# Side-chain replacements in a minibinder against UPF0102 protein CJ255_10935

An arginine on a helix of the target, UPF0102 protein CJ255_10935 from Chloroflexota, donates hydrogen bonds to several residues of the starting design at once. That design, an 82-residue minibinder, lays its strands across an alanine-rich helical surface and an adjacent loop. All structures here are computed, as is every judgment that a change strengthens, weakens or preserves binding; nothing is measured.

Target sequence: MSGANTPLARRNLGLCGEAAAAAHLRRAGWHIIARNWRCSVGEIDLIAQRGGLLAFVEVRTRRAGMLQGPSPEESITPTKARRLVTLAYSYLEAAAIPPDSLWRIDLIAVELDYSGRVVRLTQIEHAVEGET

Starting design: MSYPYLSDFTVKAFLAEEREDYPLYRLIFENDEQTIIVSAKLDENGDVTVDLLVKNGDLTPEQKAEIAEFAKEKARELAAAQ

Computed backbone of the complex, before any changes:
């Protein structure tokens, strides 16, 4: 039986989750500015804008009904939170956006069934406290 | 084969599930405005069934047909490369 925990399988699951999150944001009126934006300190999964608000979105994906690794809804660790804030400011600098602009960091948790359908999608707004 | 609707999309295609009786492929189509995810199941007879999993906007029957035909061709290509 093929394992859902191989490095490739986890990467492919993550790609589907990120795409599902992007579709969710677009349906909610967000414009997707970037996917998998990288700099020297890491990567932001999604960057989206709606009106004057910029969201840096962390996406967590897992297969429904299989308890492997942490729950998608679990809090972002303090180490990851600091990295996400650093990444947000790195993006603002690279895009020449004033750091006092309205922005936040959100978490989107995605659960997919074995066929790839979205069983559950939860957006946690302000998942990380930023410096605004 | 011509895919005019898909011409401004990027496409990621990969084996999503490997089973003894069939491989299941997944394709993610994205452009500036749309995200579309489909599954393509290749059966033991070489036939491909395409299922639309995610979209963020309406698709015409012609667009759905184009997506399905692209997905079938890509699934067969991936299977042949095994």
């Amino acid at each position: 039986m093929s394992g859902a925990n191989t490095p490739l399988a986890r990467r492919n699951l993550g790609l589907c989750g990120e795409a599902a999150a992007a579709a969710h944001l677009r349906r909610a009126g967000w414009h997707i500015i970037a996917r998998n934006w990288r700099c020297s300190v890491g990567e932001i999964d999604l960057i989206a804008q709606r009106g004057g608000l910029l969201a840096f979105v962390e996406v967590r994906t897992r297969r429904a009904g299989m308890l492997q690794g942490p729950s998608p809804e679990e809090s972002i660790t303090p180490t990851k939170a600091r990295r996400l804030v650093t990444l947000a400011y790195s993006y603002l600098e690279a895009a020449a956006i004033p750091p006092d602009s309205l922005w936040r960091i959100d978490l989107i948790a995605v659960e997919l069934d074995y066929s790839g359908r979205v069983v559950r999608l939860t957006q946690i707004e302000h998942a990380v406290e930023g410096e605004t | 084969m011509s895919y005019p609707y898909l011409s401004d999309f990027t496409v990621k295609a990969f084996l999503a599930e490997e089973r003894e009786d069939y491989p299941l492929y997944r394709l993610i189509f994205e452009n500036d405005e749309q995200t579309i995810i489909v599954s393509a199941k290749l059966d033991e007879n070489g036939d491909v069934t395409v299922d639309l999993l995610v979209k963020n906007g309406d698709l015409t029957p012609e667009q759905k047909a184009e997506i399905a035909e692209f997905a079938k061709e890509k699934a067969r290509e991936l299977a042949a490369a095994q």

Each step makes one replacement in the binder and is compared with the working design, the best found up to that point.

## Step 1: N56R

Introducing N56R should make binding much weaker. Binder N56, in a loop, rests against target A23 and R26, whereas the variant cannot be placed reliably on the target. A long, positive side chain plausibly suits this spot beside a target arginine poorly.

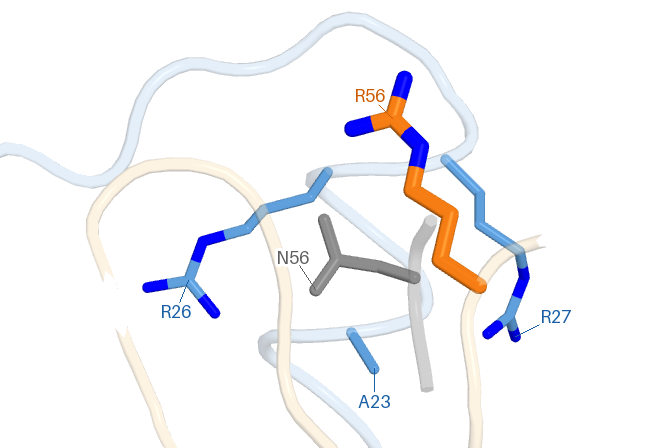
Close-up of N56R with target A23, R26 and R27, showing the old side chain in gray, the new one in orange and target residues in blue. Throughout, dashed lines are the polar contacts of just the one model drawn; the description keeps to bonds found in a majority of the models.

## Step 2: N56L

N56L is predicted to be strongly unfavorable for binding, and again no dependable complex emerges. Leucine is uncharged and close to asparagine in size, so repulsion cannot explain both results. The position may need asparagine's polar amide or its tolerance of unusual loop conformations.

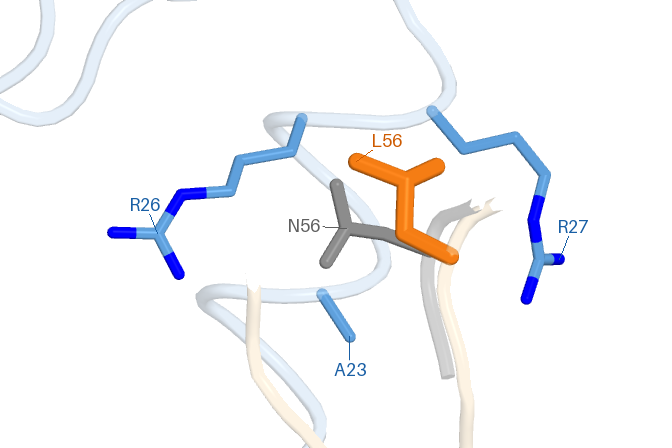
Close-up of N56L with target A23, R26 and R27.

## Step 3: L53I

Assessed against the working design, the L53I variant has poorer predicted binding. Both side chains lie against target G116 and R117 from the binder's fourth strand, so the contacts leave the loss unexplained. Isoleucine branches closer to the backbone and may fit this loop less well.

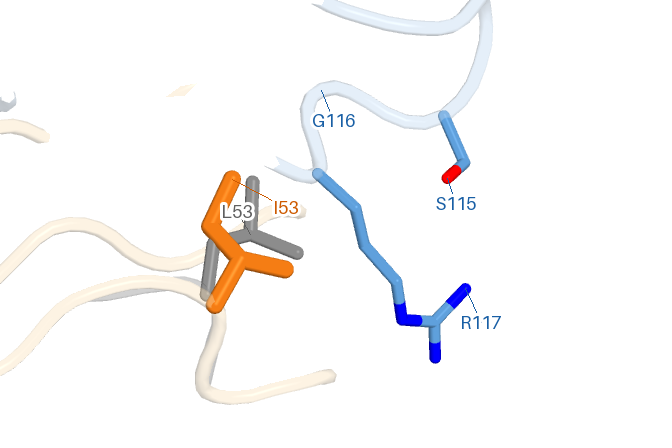
Close-up of L53I with target S115, G116 and R117.

## Step 4: D51R

As a result of D51R, predicted affinity falls sharply. Binder D51, also on the fourth strand, forms a salt bridge with target R117, while the variant has no well-defined binding mode. Reversing the charge probably turns an attraction into a repulsion.

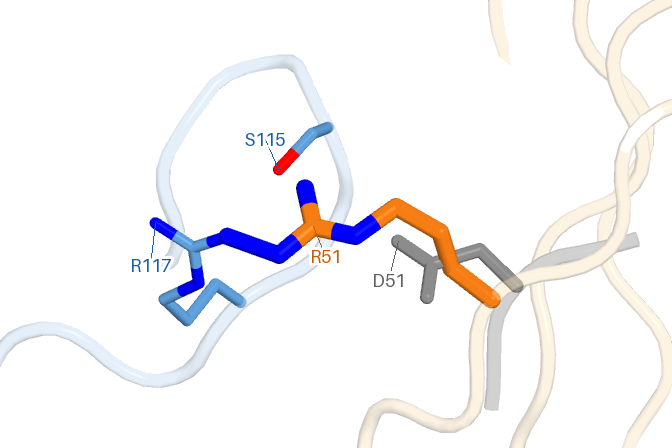
Close-up of D51R with target S115 and R117.

## Step 5: F14T

In short, the prediction for F14T is much worse. The ring of binder F14, on the first strand, covers target N12 and C16; with threonine, the complex is no longer modelled with confidence. The small, polar side chain likely cannot supply the same broad packing surface.

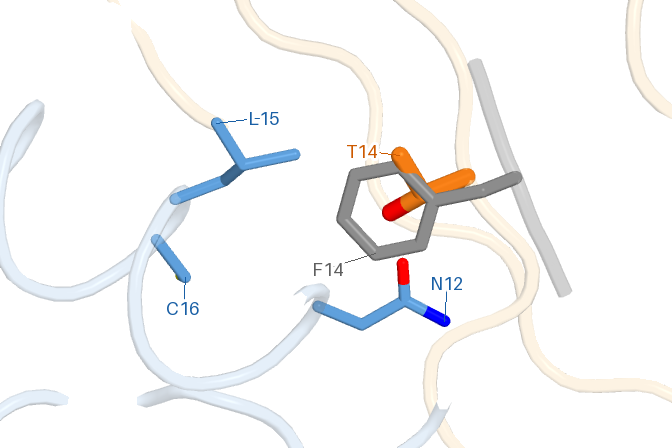
Close-up of F14T with target N12, L15 and C16.

## Step 6: E30Q

Predicted binding by the E30Q variant trails far behind that of the working design. Binder E30, on the second strand, lies against target R35 and forms a salt bridge with it, but the variant's placement is uncertain. Glutamine keeps nearly the same shape, which points to the negative charge as the important feature.

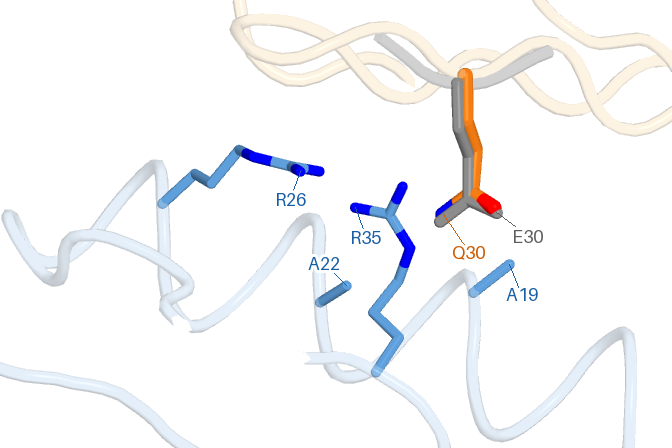
Close-up of E30Q with target A19, A22, R26 and R35.

## Step 7: E17I

Adding E17I to the binder should weaken binding. On the first strand, the glutamate pairs with target R63, whereas the isoleucine touches target Y114 instead. The new nonpolar contact apparently does not make up for the lost salt bridge.

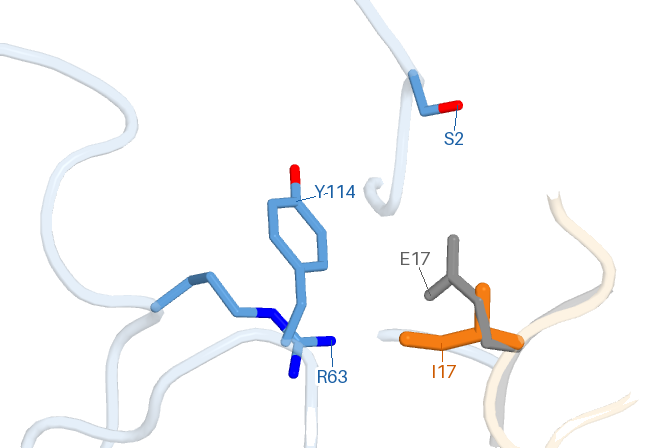
Close-up of E17I with target S2, R63 and Y114.

## Step 8: R26G

R26G is computed to be highly unfavorable for binding. Binder R26, distinct from the target arginine of the same number, sits on the second strand, contacts target C16 and hydrogen-bonds to the backbone of target S115. The variant yields no reliable complex. Glycine has no side chain for either contact and may also loosen the strand.

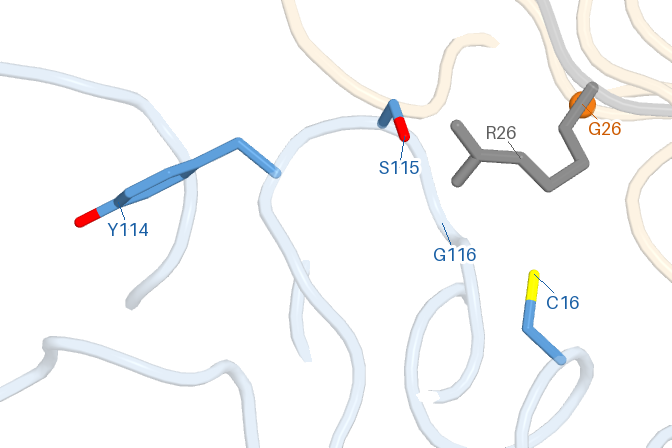
Close-up of R26G with target C16, Y114, S115 and G116.

## Step 9: R26E

The R26E variant is evaluated against the working design, and its predicted binding is far worse, with no trustworthy placement on the target. Glutamate restores some bulk, but its carboxylate cannot donate a hydrogen bond. The absence of a donor for the backbone of target S115 could account for both this result and that of glycine.

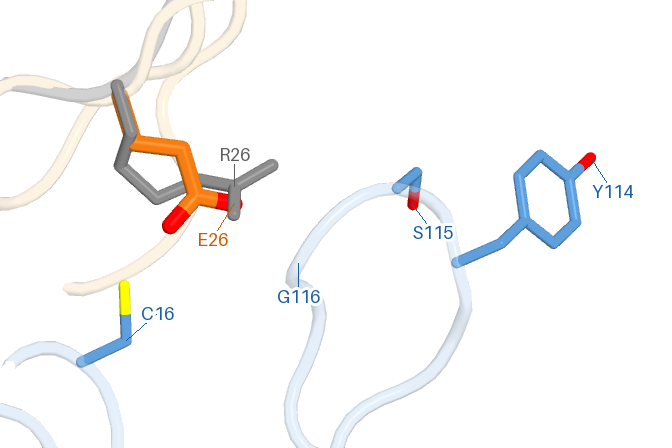
Close-up of R26E, with the variant laid onto the earlier design's pose, showing target C16, Y114, S115 and G116.

## Step 10: I28S

With I28S, predicted affinity drops steeply. Binder I28, on the second strand, nestles among target L15, C16 and A19, and the serine variant settles into no convincing complex. A small hydroxyl side chain probably leaves this hydrophobic patch poorly covered.

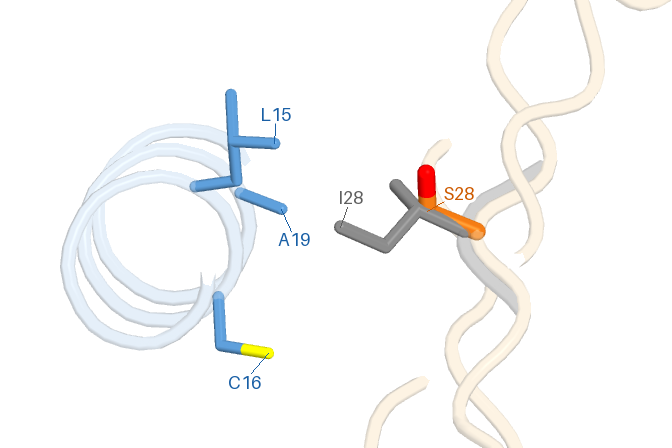
Close-up of I28S, with the variant laid onto the earlier design's pose, showing target L15, C16 and A19.

## Step 11: L52A

In a word, the forecast for L52A is worse. Leucine and alanine at this fourth-strand position both only graze target R117, so the interface offers no explanation. The leucine may instead help support the binder's own fold.

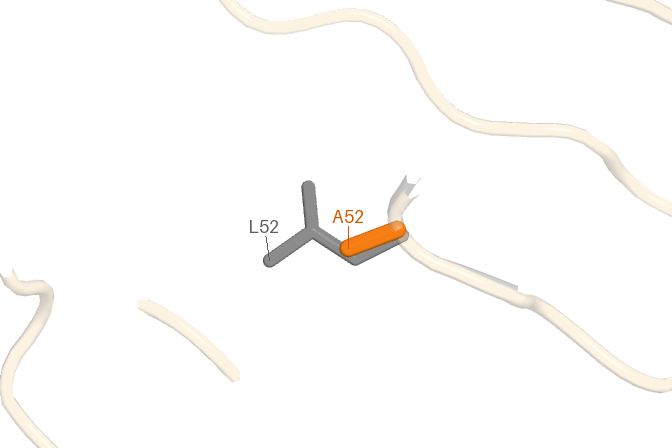
Close-up of L52A, with no target residue near enough to be drawn.

## Step 12: K55A

Predicted binding by the K55A variant surpasses that of the working design, and the replacement is carried forward. This fourth-strand residue hydrogen-bonds to target R27 through its backbone both before and after, so the contacts do not account for the gain. Removing a flexible, positive side chain may be helpful opposite an arginine-rich surface.

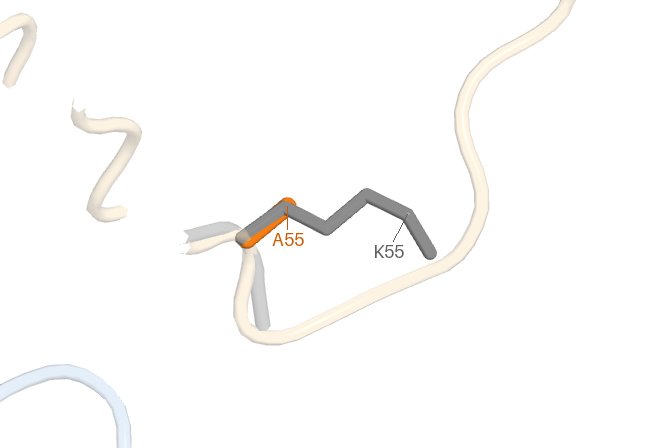
Close-up of K55A, with no target residue near enough to be drawn.

## Step 13: R26N

Adding R26N to the binder should make binding tighter, and it joins K55A in the working design. Asparagine keeps the contact with target C16 and the hydrogen bond to the backbone of target S115. Relative to the K55A design, binder F14 also reaches target L15, binder L24 meets target Y114, and the backbone of binder L15 regains a hydrogen bond to target N12.

Like arginine, and unlike glycine or glutamate, asparagine has a side chain that donates hydrogen bonds. Its shorter, neutral form may let neighboring residues settle more closely on the target.

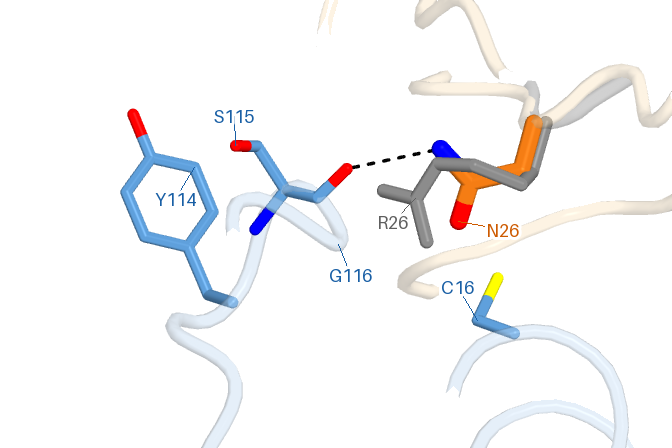
Close-up of R26N with target C16, Y114, S115 and G116.

## Step 14: L24I

L24I is predicted to be neutral for binding and is not kept. The second-strand leucine touches target Y114 and S115, while isoleucine touches only S115. The tyrosine contact therefore seems to contribute little by itself.

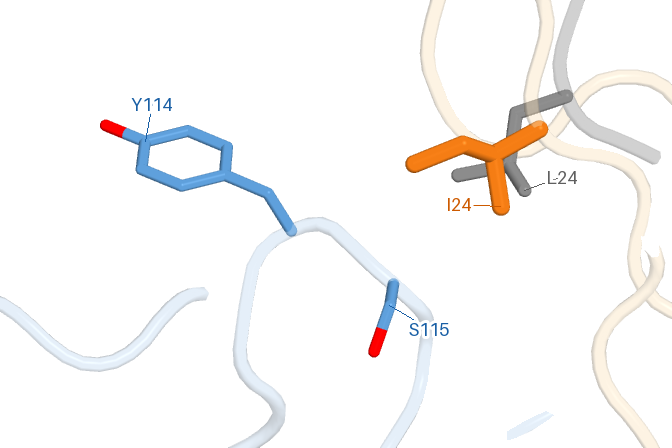
Close-up of L24I with target Y114 and S115.

## Step 15: E33Y

Compared with the working design, the E33Y variant has about equivalent predicted binding, so the glutamate stays. Both residues hydrogen-bond to target R26 through the backbone of a binder loop. That presumably explains why so different a side chain is tolerated.

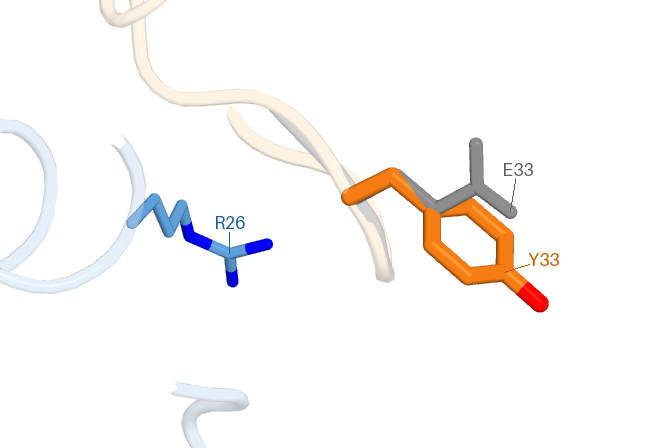
Close-up of E33Y with target R26.

## Step 16: L53Y

As a result of L53Y, predicted affinity decreases greatly. Tyrosine retains leucine's contacts with target G116 and R117 and adds a hydrogen bond to the backbone of target S115, but binder L24 loses touch with target Y114. That loss is an unlikely sole cause, since L24I tolerates it. Together with L53I, the result suggests that this spot is sensitive to side-chain shape.

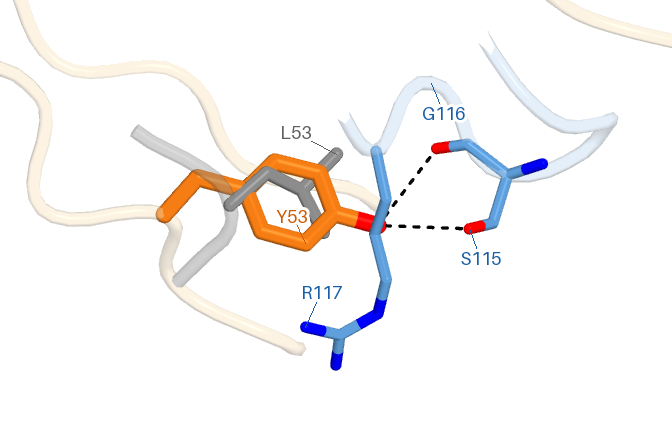
Close-up of L53Y with target S115, G116 and R117.

## Step 17: T49V

Put briefly, the prediction for T49V is neutral, and the threonine is retained. Neither residue at this fourth-strand position makes a persistent contact with the target, consistent with little effect from exchanging a hydroxyl for a methyl group.

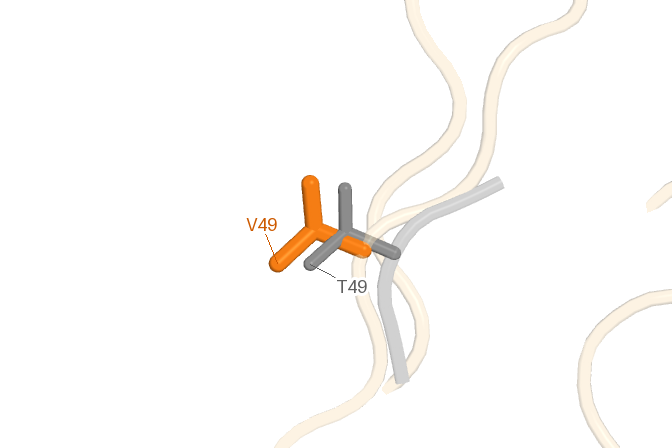
Close-up of T49V, with no target residue near enough to be drawn.

## The final design

The best design overall carries K55A and R26N. Its predicted binding is far better than that of the starting design, and its interface is modelled with confidence.

Final sequence: MSYPYLSDFTVKAFLAEEREDYPLYNLIFENDEQTIIVSAKLDENGDVTVDLLVANGDLTPEQKAEIAEFAKEKARELAAAQ

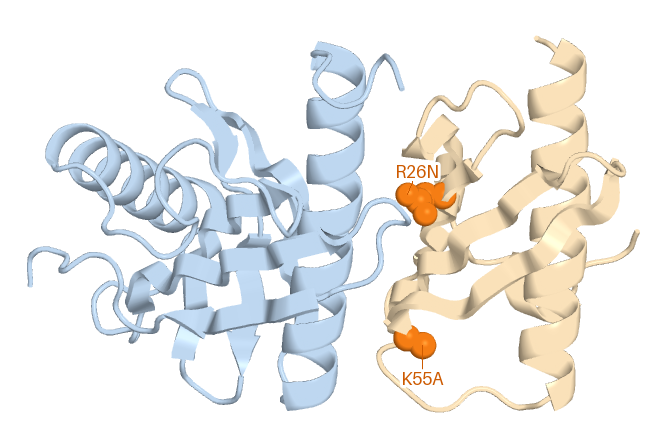
The whole final complex, with the target in pale blue, the binder in pale orange and the side chains that differ from the start as orange spheres.

## What the target asks of a binder

The predictions favor substantial hydrophobic side chains over target N12, L15, C16 and A19, supplied by binder F14 and I28; small polar substitutes fare badly. Binder T35, I37 and V54 extend the cover over target A19, A20 and A23, though they are untested.

At the target loop, the models prefer a hydrogen-bond donor at binder position 26 for the backbone of target S115, with asparagine ahead of arginine and both far ahead of glycine or glutamate. Against target G116 and R117, leucine at binder position 53 outperforms isoleucine and tyrosine.

Among the target's arginines, R35 is best met by the charge of binder E30. Binder D51 and E17 are also preferred to the replacements tried, although their initial salt bridges to target R117 and R63 are not among the final model's contacts. Target R26 engages the backbone of binder residues 31 to 33, leaving some side-chain freedom at position 33, and lies against binder N56, where neither arginine nor leucine is tolerated. Alanine is favored over lysine at binder position 55.

The predictions thus argue against placing positive charge near these arginines, removing the acidic residues that face them, or shrinking F14, I28 or even the peripheral L52 of the binder.